A phenylalanine on one of the strands of this adenylate cyclase offers a binder an aromatic ring to pack against. The site around it combines hydrophobic strand residues, lysine-bearing loops and a helix. The starting design is a 69-residue minibinder that meets it with two helices. All structures and binding changes here come from computation, not experiment.

Target sequence: MEIERKFLVNELPQNLDSYPKTRIKQWYITIKPAVRLRERDGVYTFTVKSKGHLVRQEFEMELTQEEFANLFTKVSTHAIDKIRYEISLDNGLTAELDVFLGKHKELNLVEVEFETEEAAHAFTPPAWFGEDVTQEAKYKNNNLALPL

Starting binder: SEEARQAEIEEAFDVLMAFLKRDYDEDEELSPAEARRELEATLDVLEGVGRLLLGDAVDPLMAEFRRQQ

That phenylalanine is the target's Phe59, and the binder's first helix lies over it and Val48, while the second reaches the target's Leu71 and Lys74. Each round is compared with the baseline, the best design so far. Replaced residues always belong to the binder, and the partners they contact to the target.

## Round 1: I9L/D23N/L53I

Ile9 grazes Met61 and Glu67, Asp23 rests on Ser50, and Leu53 packs against Glu67 and Leu71. Predicted binding is far weaker, and no reliable complex emerges. These replacements look conservative, but with no trustworthy structure the loss cannot be traced to any one of them.

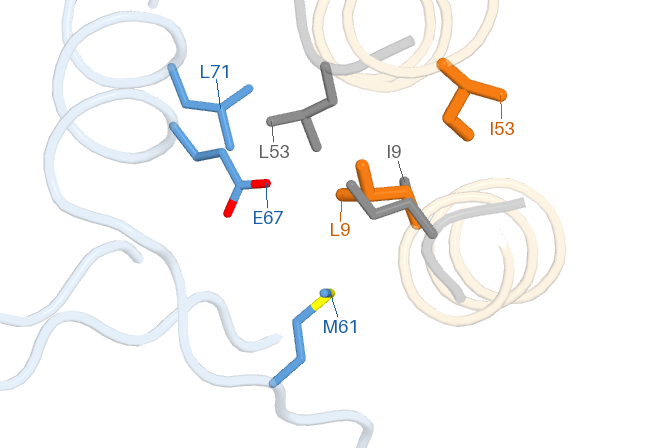
I9L and L53I near the target's Met61, Glu67 and Leu71, with old side chains gray, new ones orange and target residues blue. The close-ups each come from a single predicted structure, whose polar contacts are dashed; the discussion ignores those that don't recur across predictions.

## Round 2: E2R/A18K/D23E

Glu2 and Ala18 have no lasting partners, while Asp23 touches Ser50. Computed binding goes up, and all three replacements enter the baseline. Arg2 and Lys18 also stay clear of the target, but the longer Glu23 reaches Gln57 as well as Ser50, and the binder's Glu29 gains a salt bridge to Lys51. The extra reach may help, though its share cannot be separated from the change in surface charge.

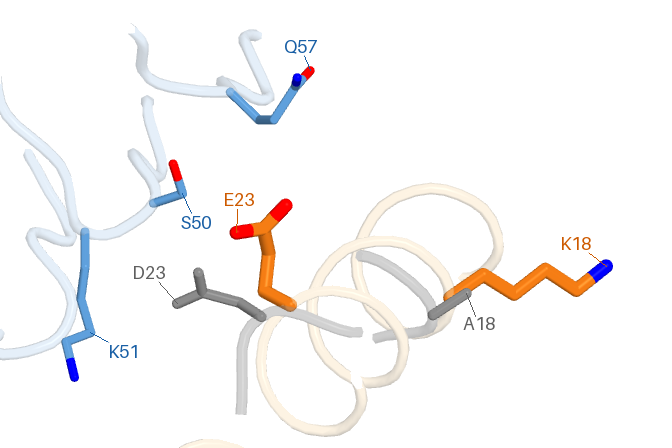
D23E and A18K, with the target's Ser50, Lys51 and Gln57.

## Round 3: L16E/D27E/V49R

Leu16 sits on Phe46, Val48 and Phe59, Asp27 pairs with Lys51, and Val49 packs on Phe46 and Leu71. The combination is predicted to be severely damaging. The binder shifts, none of the new side chains holds a contact, and its Glu29 loses Lys51. Putting charges where hydrophobic surfaces meet is the likely cause, since they must shed water to fit there.

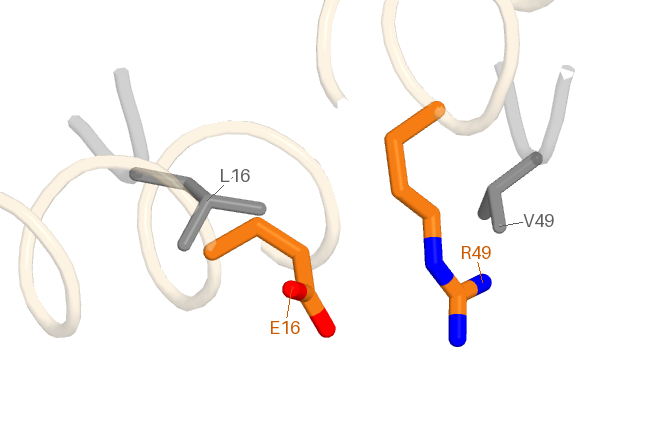
L16E and V49R with the old binder laid onto the new pose, and no target residue near enough to draw.

## Round 4: R5K/L16F/Y24F

Arg5 hydrogen-bonds to the Glu62 backbone and forms a salt bridge with Glu67. Leu16 covers Phe46, Val48 and Phe59, and Tyr24 brushes Pro33. This variant is far inferior by the score. Lys5 preserves arginine's interactions, but Phe16 keeps only Val48 and Phe24 has no steady partner. Despite small gains elsewhere, the binder's Val15 and Phe19 both leave Phe59, suggesting that a ring at position 16 disturbs the packing around it.

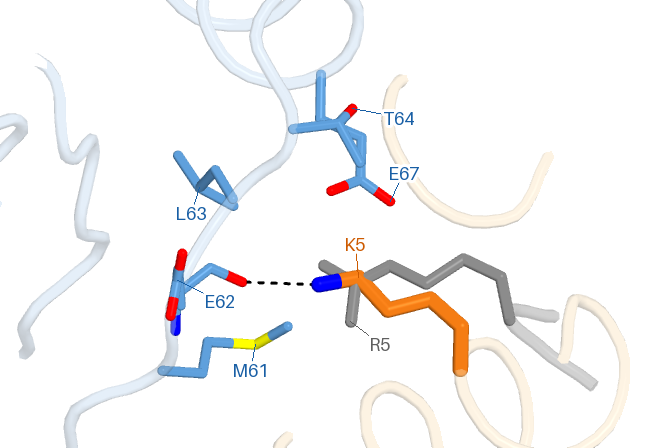
R5K beside the target's Glu62 and Glu67.

## Round 5: L16A/M17F/F19L

Leu16 and Phe19 share Val48 and Phe59, with Phe19 extending to Gln57 and Glu58; Met17 has no steady contact. Predicted binding is weaker. Ala16 and Phe17 hold nothing on the target, Leu19 retains only Gln57, and the binder's Glu29 loses its salt bridge. The smaller side chains at 16 and 19 probably leave the strand surface poorly covered.

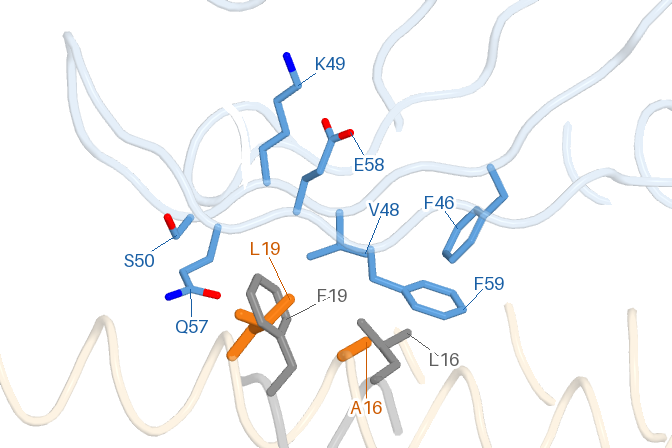
F19L and L16A over the target's Phe46, Val48, Gln57 and Phe59.

## Round 6: I9N/L20H/V49A

Ile9 lightly touches Glu67, Leu20 skims Val48, and Val49 lies against Phe46 and Leu71. Computed binding goes down. Asn9 gains a hydrogen bond to Glu67 and His20 packs on Pro33, but Ala49 only grazes Leu71 and Lys74, and the bridge from the binder's Glu29 disappears. The new contacts may be too little to repay the lost hydrophobic packing.

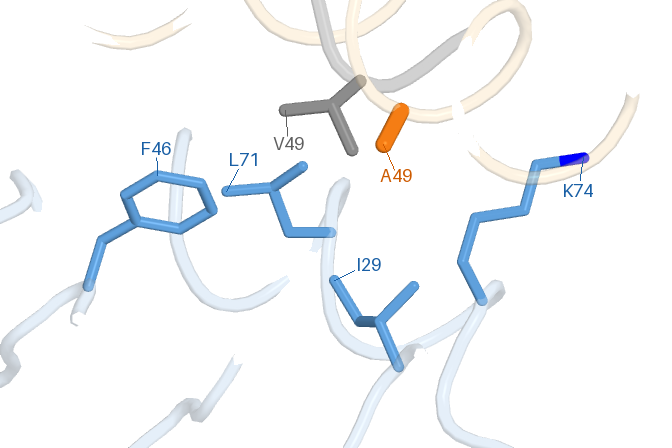
V49A facing the target's Ile29, Phe46, Leu71 and Lys74.

## Round 7: E11R

Glu11, on the first helix, has no regular partner. Reversing its charge is predicted to be tolerated, with no clear gain, so the baseline stays. Arg11 finds no partner either, which likely explains the indifference.

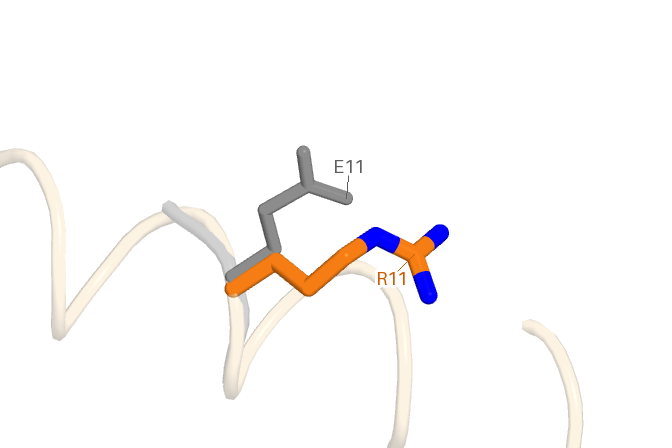
E11R, with no target residue close enough to show.

## Round 8: F19S/L52I/L53H

Phe19 spans Val48 and Gln57 through Phe59. Leu52 meets Asn70, Leu71 and Lys74, and Leu53 meets Glu67 and Leu71. Predicted binding is much weaker. Ile52 and His53 keep those partners, whereas Ser19 hardly reaches Gln57, and the binder's Val15, Leu16 and Glu29 also lose contacts. As in round 5, removing the ring at 19 is a plausible cause, though it is not isolated.

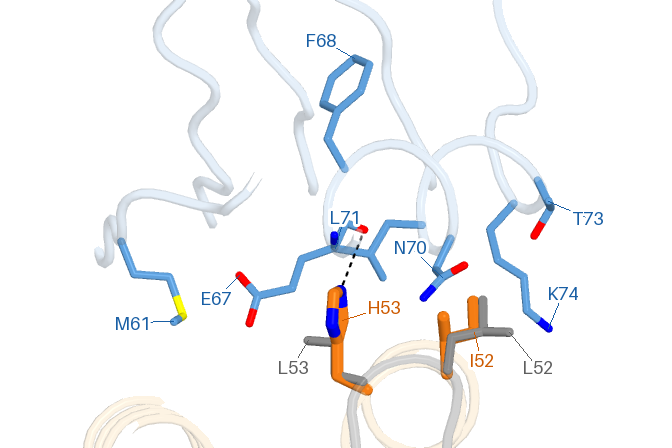
L52I and L53H against the target's Glu67, Asn70, Leu71 and Lys74.

## Round 9: V45H

Val45, on the second helix, packs on Thr30. The histidine variant is superior by the score and becomes the baseline. His45 packs on Ile29 and Lys74 and hydrogen-bonds to the target backbone at those residues. An imidazole offers both a flat surface and polar nitrogens, so it probably secures a spot that valine can only lean on.

The first helix resettles too. The binder's Ile9 and Ala12 gain Met61 and its Glu11 gains Phe59, while its Leu16 leaves Phe46 and Phe59.

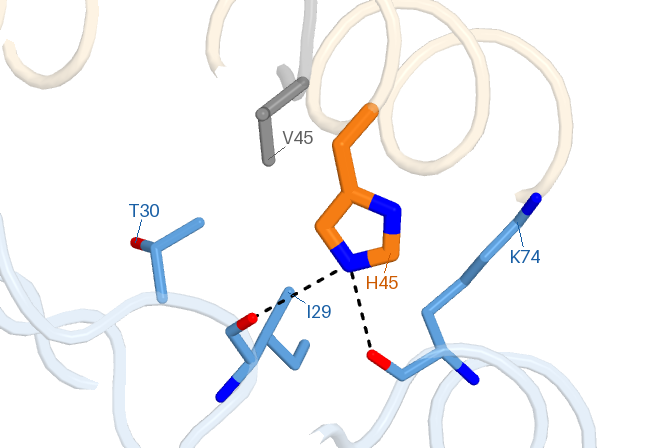
V45H among the target's Ile29, Thr30 and Lys74.

## Round 10: L52M

Leu52 now rests on Leu71 and Lys74. Computed binding is essentially unchanged, and leucine stays. Met52 keeps these partners and adds Asn70, so a flexible hydrophobic chain of similar size seems to do the same job.

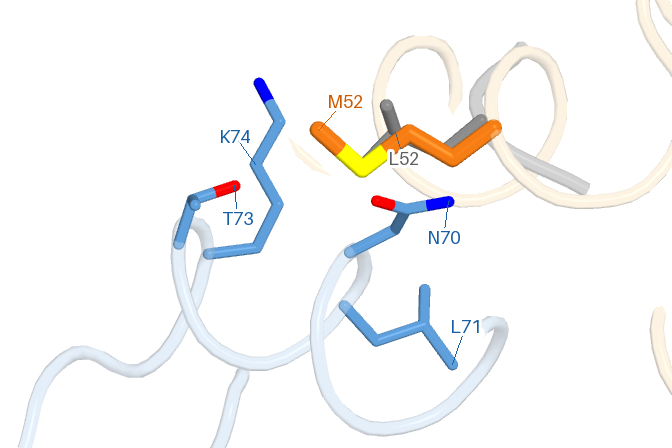
L52M beside the target's Asn70, Leu71 and Lys74.

## Round 11: R5Y

Arg5 still links the Glu62 backbone and the Glu67 side chain. Tyrosine is predicted to be highly damaging, and the binder can no longer be placed with confidence. A neutral, rigid ring cannot supply the salt bridge, which may anchor this end of the helix.

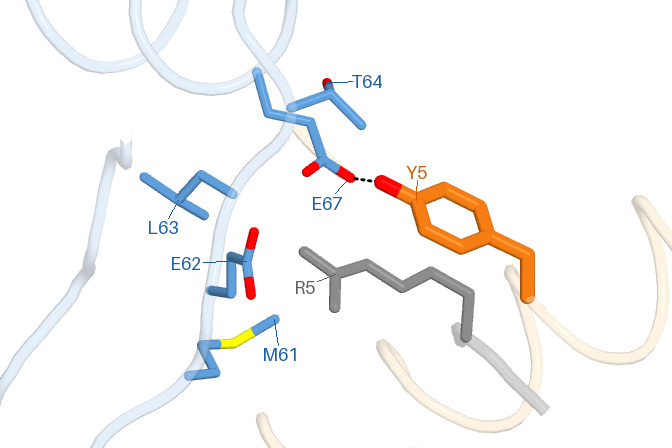
R5Y near the target's Glu62 and Glu67.

## Round 12: E8Q/E23K/V49D

Glu8 packs on Met61, Glu23 lies among Lys32, Pro33 and Lys51, and Val49 now touches Ile29 and Lys74. Computed binding drops sharply, leaving no dependable pose. Lys23 would face like charges and Asp49 would put a carboxylate beside a hydrophobic patch, so either could be responsible.

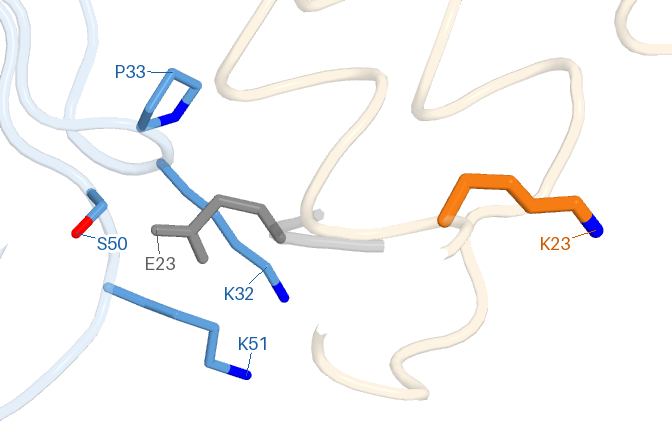
E23K laid onto the earlier design's pose, with the target's Lys32, Pro33, Ser50 and Lys51.

## Round 13: D27E

Asp27, in the binder's loop, now forms a salt bridge with Lys32. By the score the variant is level with the baseline, which is retained. Glu27 keeps the bridge and the binder's Glu38 also pairs with Lys32, while its Leu52 and Leu53 lose some packing. Either acid appears able to serve this lysine.

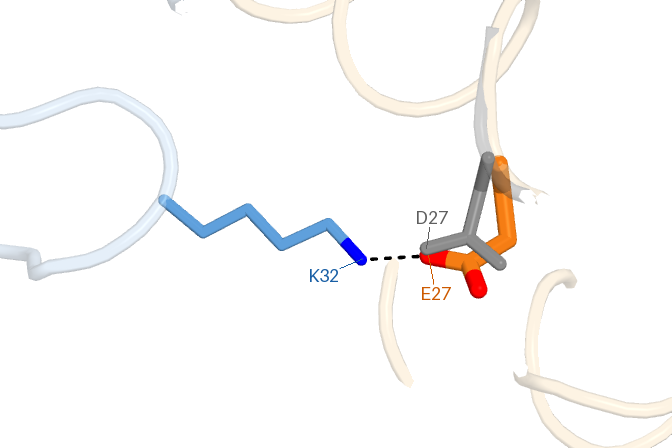
D27E with the target's Lys32.

## Round 14: V15W/E26Y/L52M

Val15 sits on Phe59, Glu26 packs on Lys51 with a backbone hydrogen bond, and Leu52 contacts Leu71 and Lys74. This design is markedly inferior by the score. Trp15 still meets Phe59 and Met52 adds Asn70, but Tyr26 loses Lys51, and the binder's Ile9, Glu11 and Ala12 come off Met61 and Phe59. Since L52M alone is neutral, suspicion falls on tryptophan's bulk, the lost loop contact, or both.

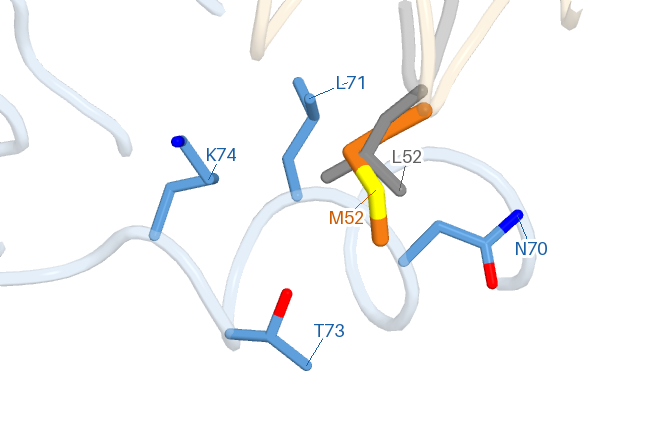
L52M alongside the target's Asn70, Leu71 and Lys74.

## Round 15: V49E

Val49 lies against Ile29 and Lys74. With this single replacement, predicted binding is far weaker. Glu49 packs on Ile29, Phe46 and Leu71, all hydrophobic, and forms no salt bridge with Lys74. Burying an unpaired charge is the likely penalty, consistent with the losses when arginine or aspartate occupies this position.

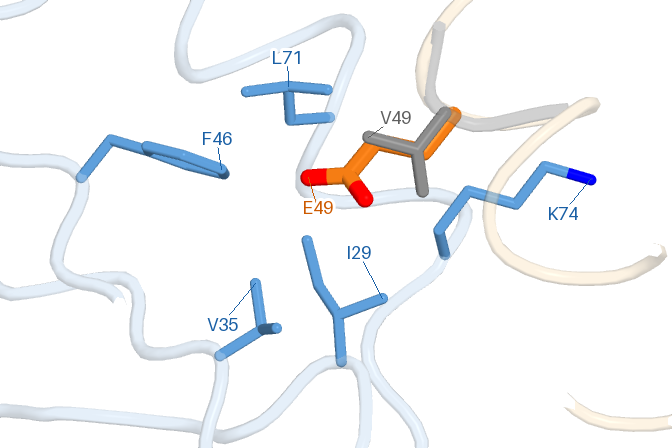
V49E among the target's Ile29, Val35, Phe46, Leu71 and Lys74.

## Round 16: E8F/L20V/Y24W

Glu8 touches Met61, Leu20 touches Pro33, and Tyr24 rests on Lys32. Together the replacements are predicted to be damaging. Each keeps its partner and Phe8 adds Phe59, but the binder's Glu11, Ala12 and Leu16 lose Phe59, Met61 and Val35, respectively. The new ring at 8 may simply displace existing packing.

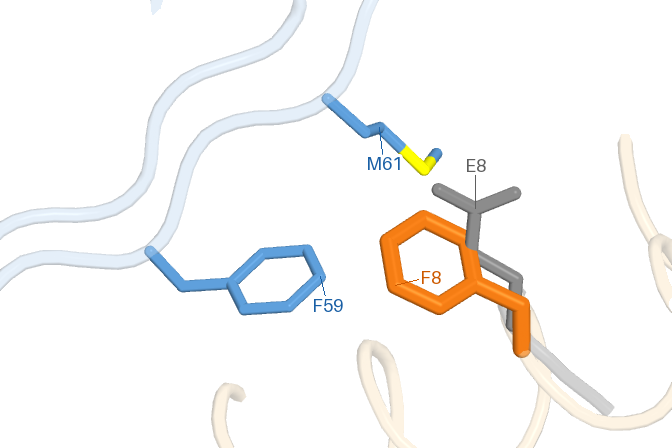
E8F over the target's Phe59 and Met61.

## Round 17: R5Q

Arg5 holds Glu67 by charge and the Glu62 backbone by a hydrogen bond. Computed binding goes down steeply, and no credible arrangement of the complex is found. Glutamine can donate hydrogen bonds but is shorter and uncharged, so polarity alone seems insufficient.

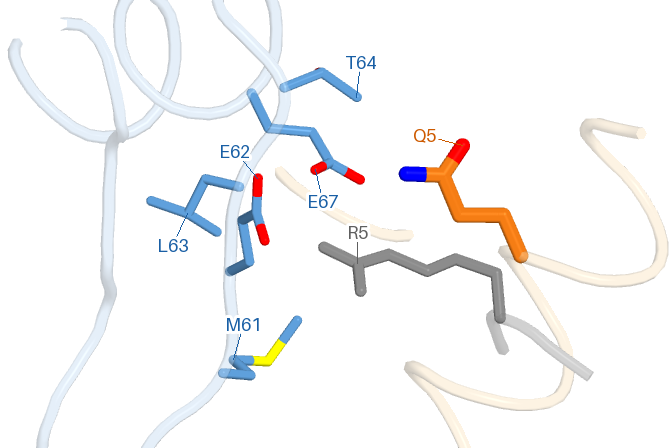
R5Q next to the target's Glu62 and Glu67.

## Round 18: R5Q/R22F/D27E

Arg5 engages Glu62 and Glu67, Arg22 hydrogen-bonds to Gln57, and Asp27 pairs with Lys32. Predicted binding is weaker than the baseline's, though by less than with R5Q alone. Gln5 manages only a hydrogen bond to Glu67. Phe22 packs on Ser50 and makes a backbone hydrogen bond to Lys51, while Glu27 and the binder's Glu38 pair with Lys32. These loop contacts may partly offset the missing charge at 5.

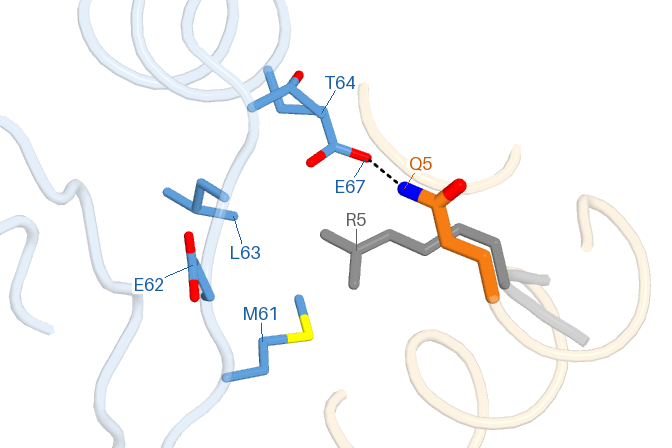
R5Q with the target's Met61, Glu62 and Glu67.

## Round 19: F19P/R22W/L52Y

Phe19 covers Pro33, Val48 through Ser50, and Gln57. Arg22 bonds to Gln57, and Leu52 packs on Leu71 and Lys74. The variant is greatly inferior by the score and has no convincing docked structure. Proline removes the ring and tends to break helices, making it the leading suspect, although the two bulky additions could contribute.

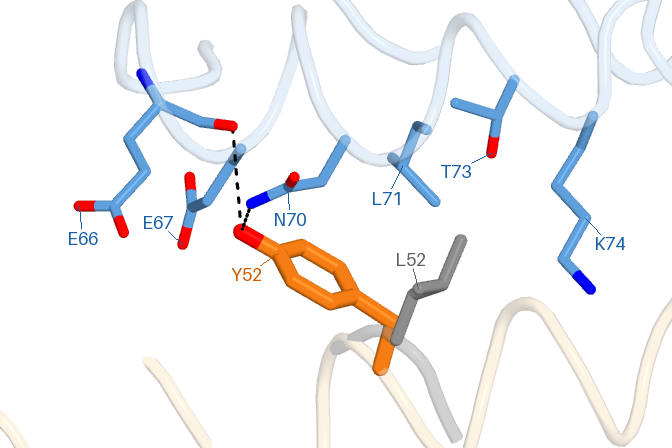
L52Y by the target's Asn70, Leu71 and Lys74.

## The design and its site

The best design comes from round 9 and carries E2R/A18K/D23E/V45H. Its predicted binding is far stronger than the starting design's, and its interface is modelled with confidence.

Final binder: SREARQAEIEEAFDVLMKFLKREYDEDEELSPAEARRELEATLDHLEGVGRLLLGDAVDPLMAEFRRQQ

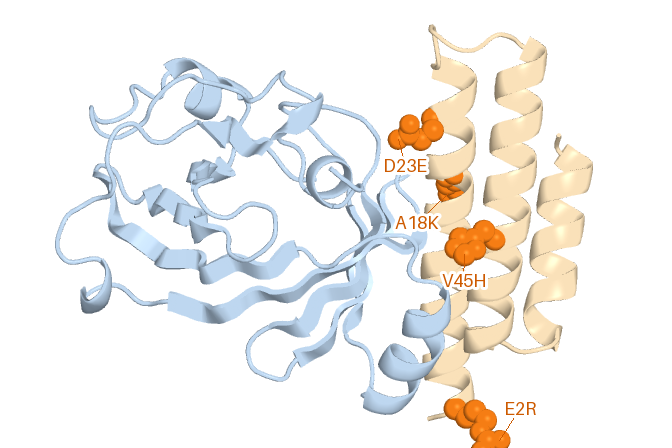
The final complex, with the target pale blue, the binder pale orange and side chains that differ from the start as orange spheres.

The predictions favor a hydrophobic center flanked by specific polar contacts. The clearest evidence comes from single replacements: the binder benefits from arginine at 5 facing Glu62 and Glu67, histidine at 45 bonding to the target backbone, and valine rather than an acid at 49. Leucine or methionine serves at 52, and either acid at 27.

Combined replacements suggest, less firmly, keeping the binder's Leu16 and Phe19 over the target's Val48, its compact Val15 against Phe59, and its Glu23 and Glu26 beside the lysine-bearing loops. The things to avoid, according to the predictions, are a neutral residue at 5, charges at 16 or 49, loss of the ring at 19, and extra aromatic bulk where the first helix already fits closely.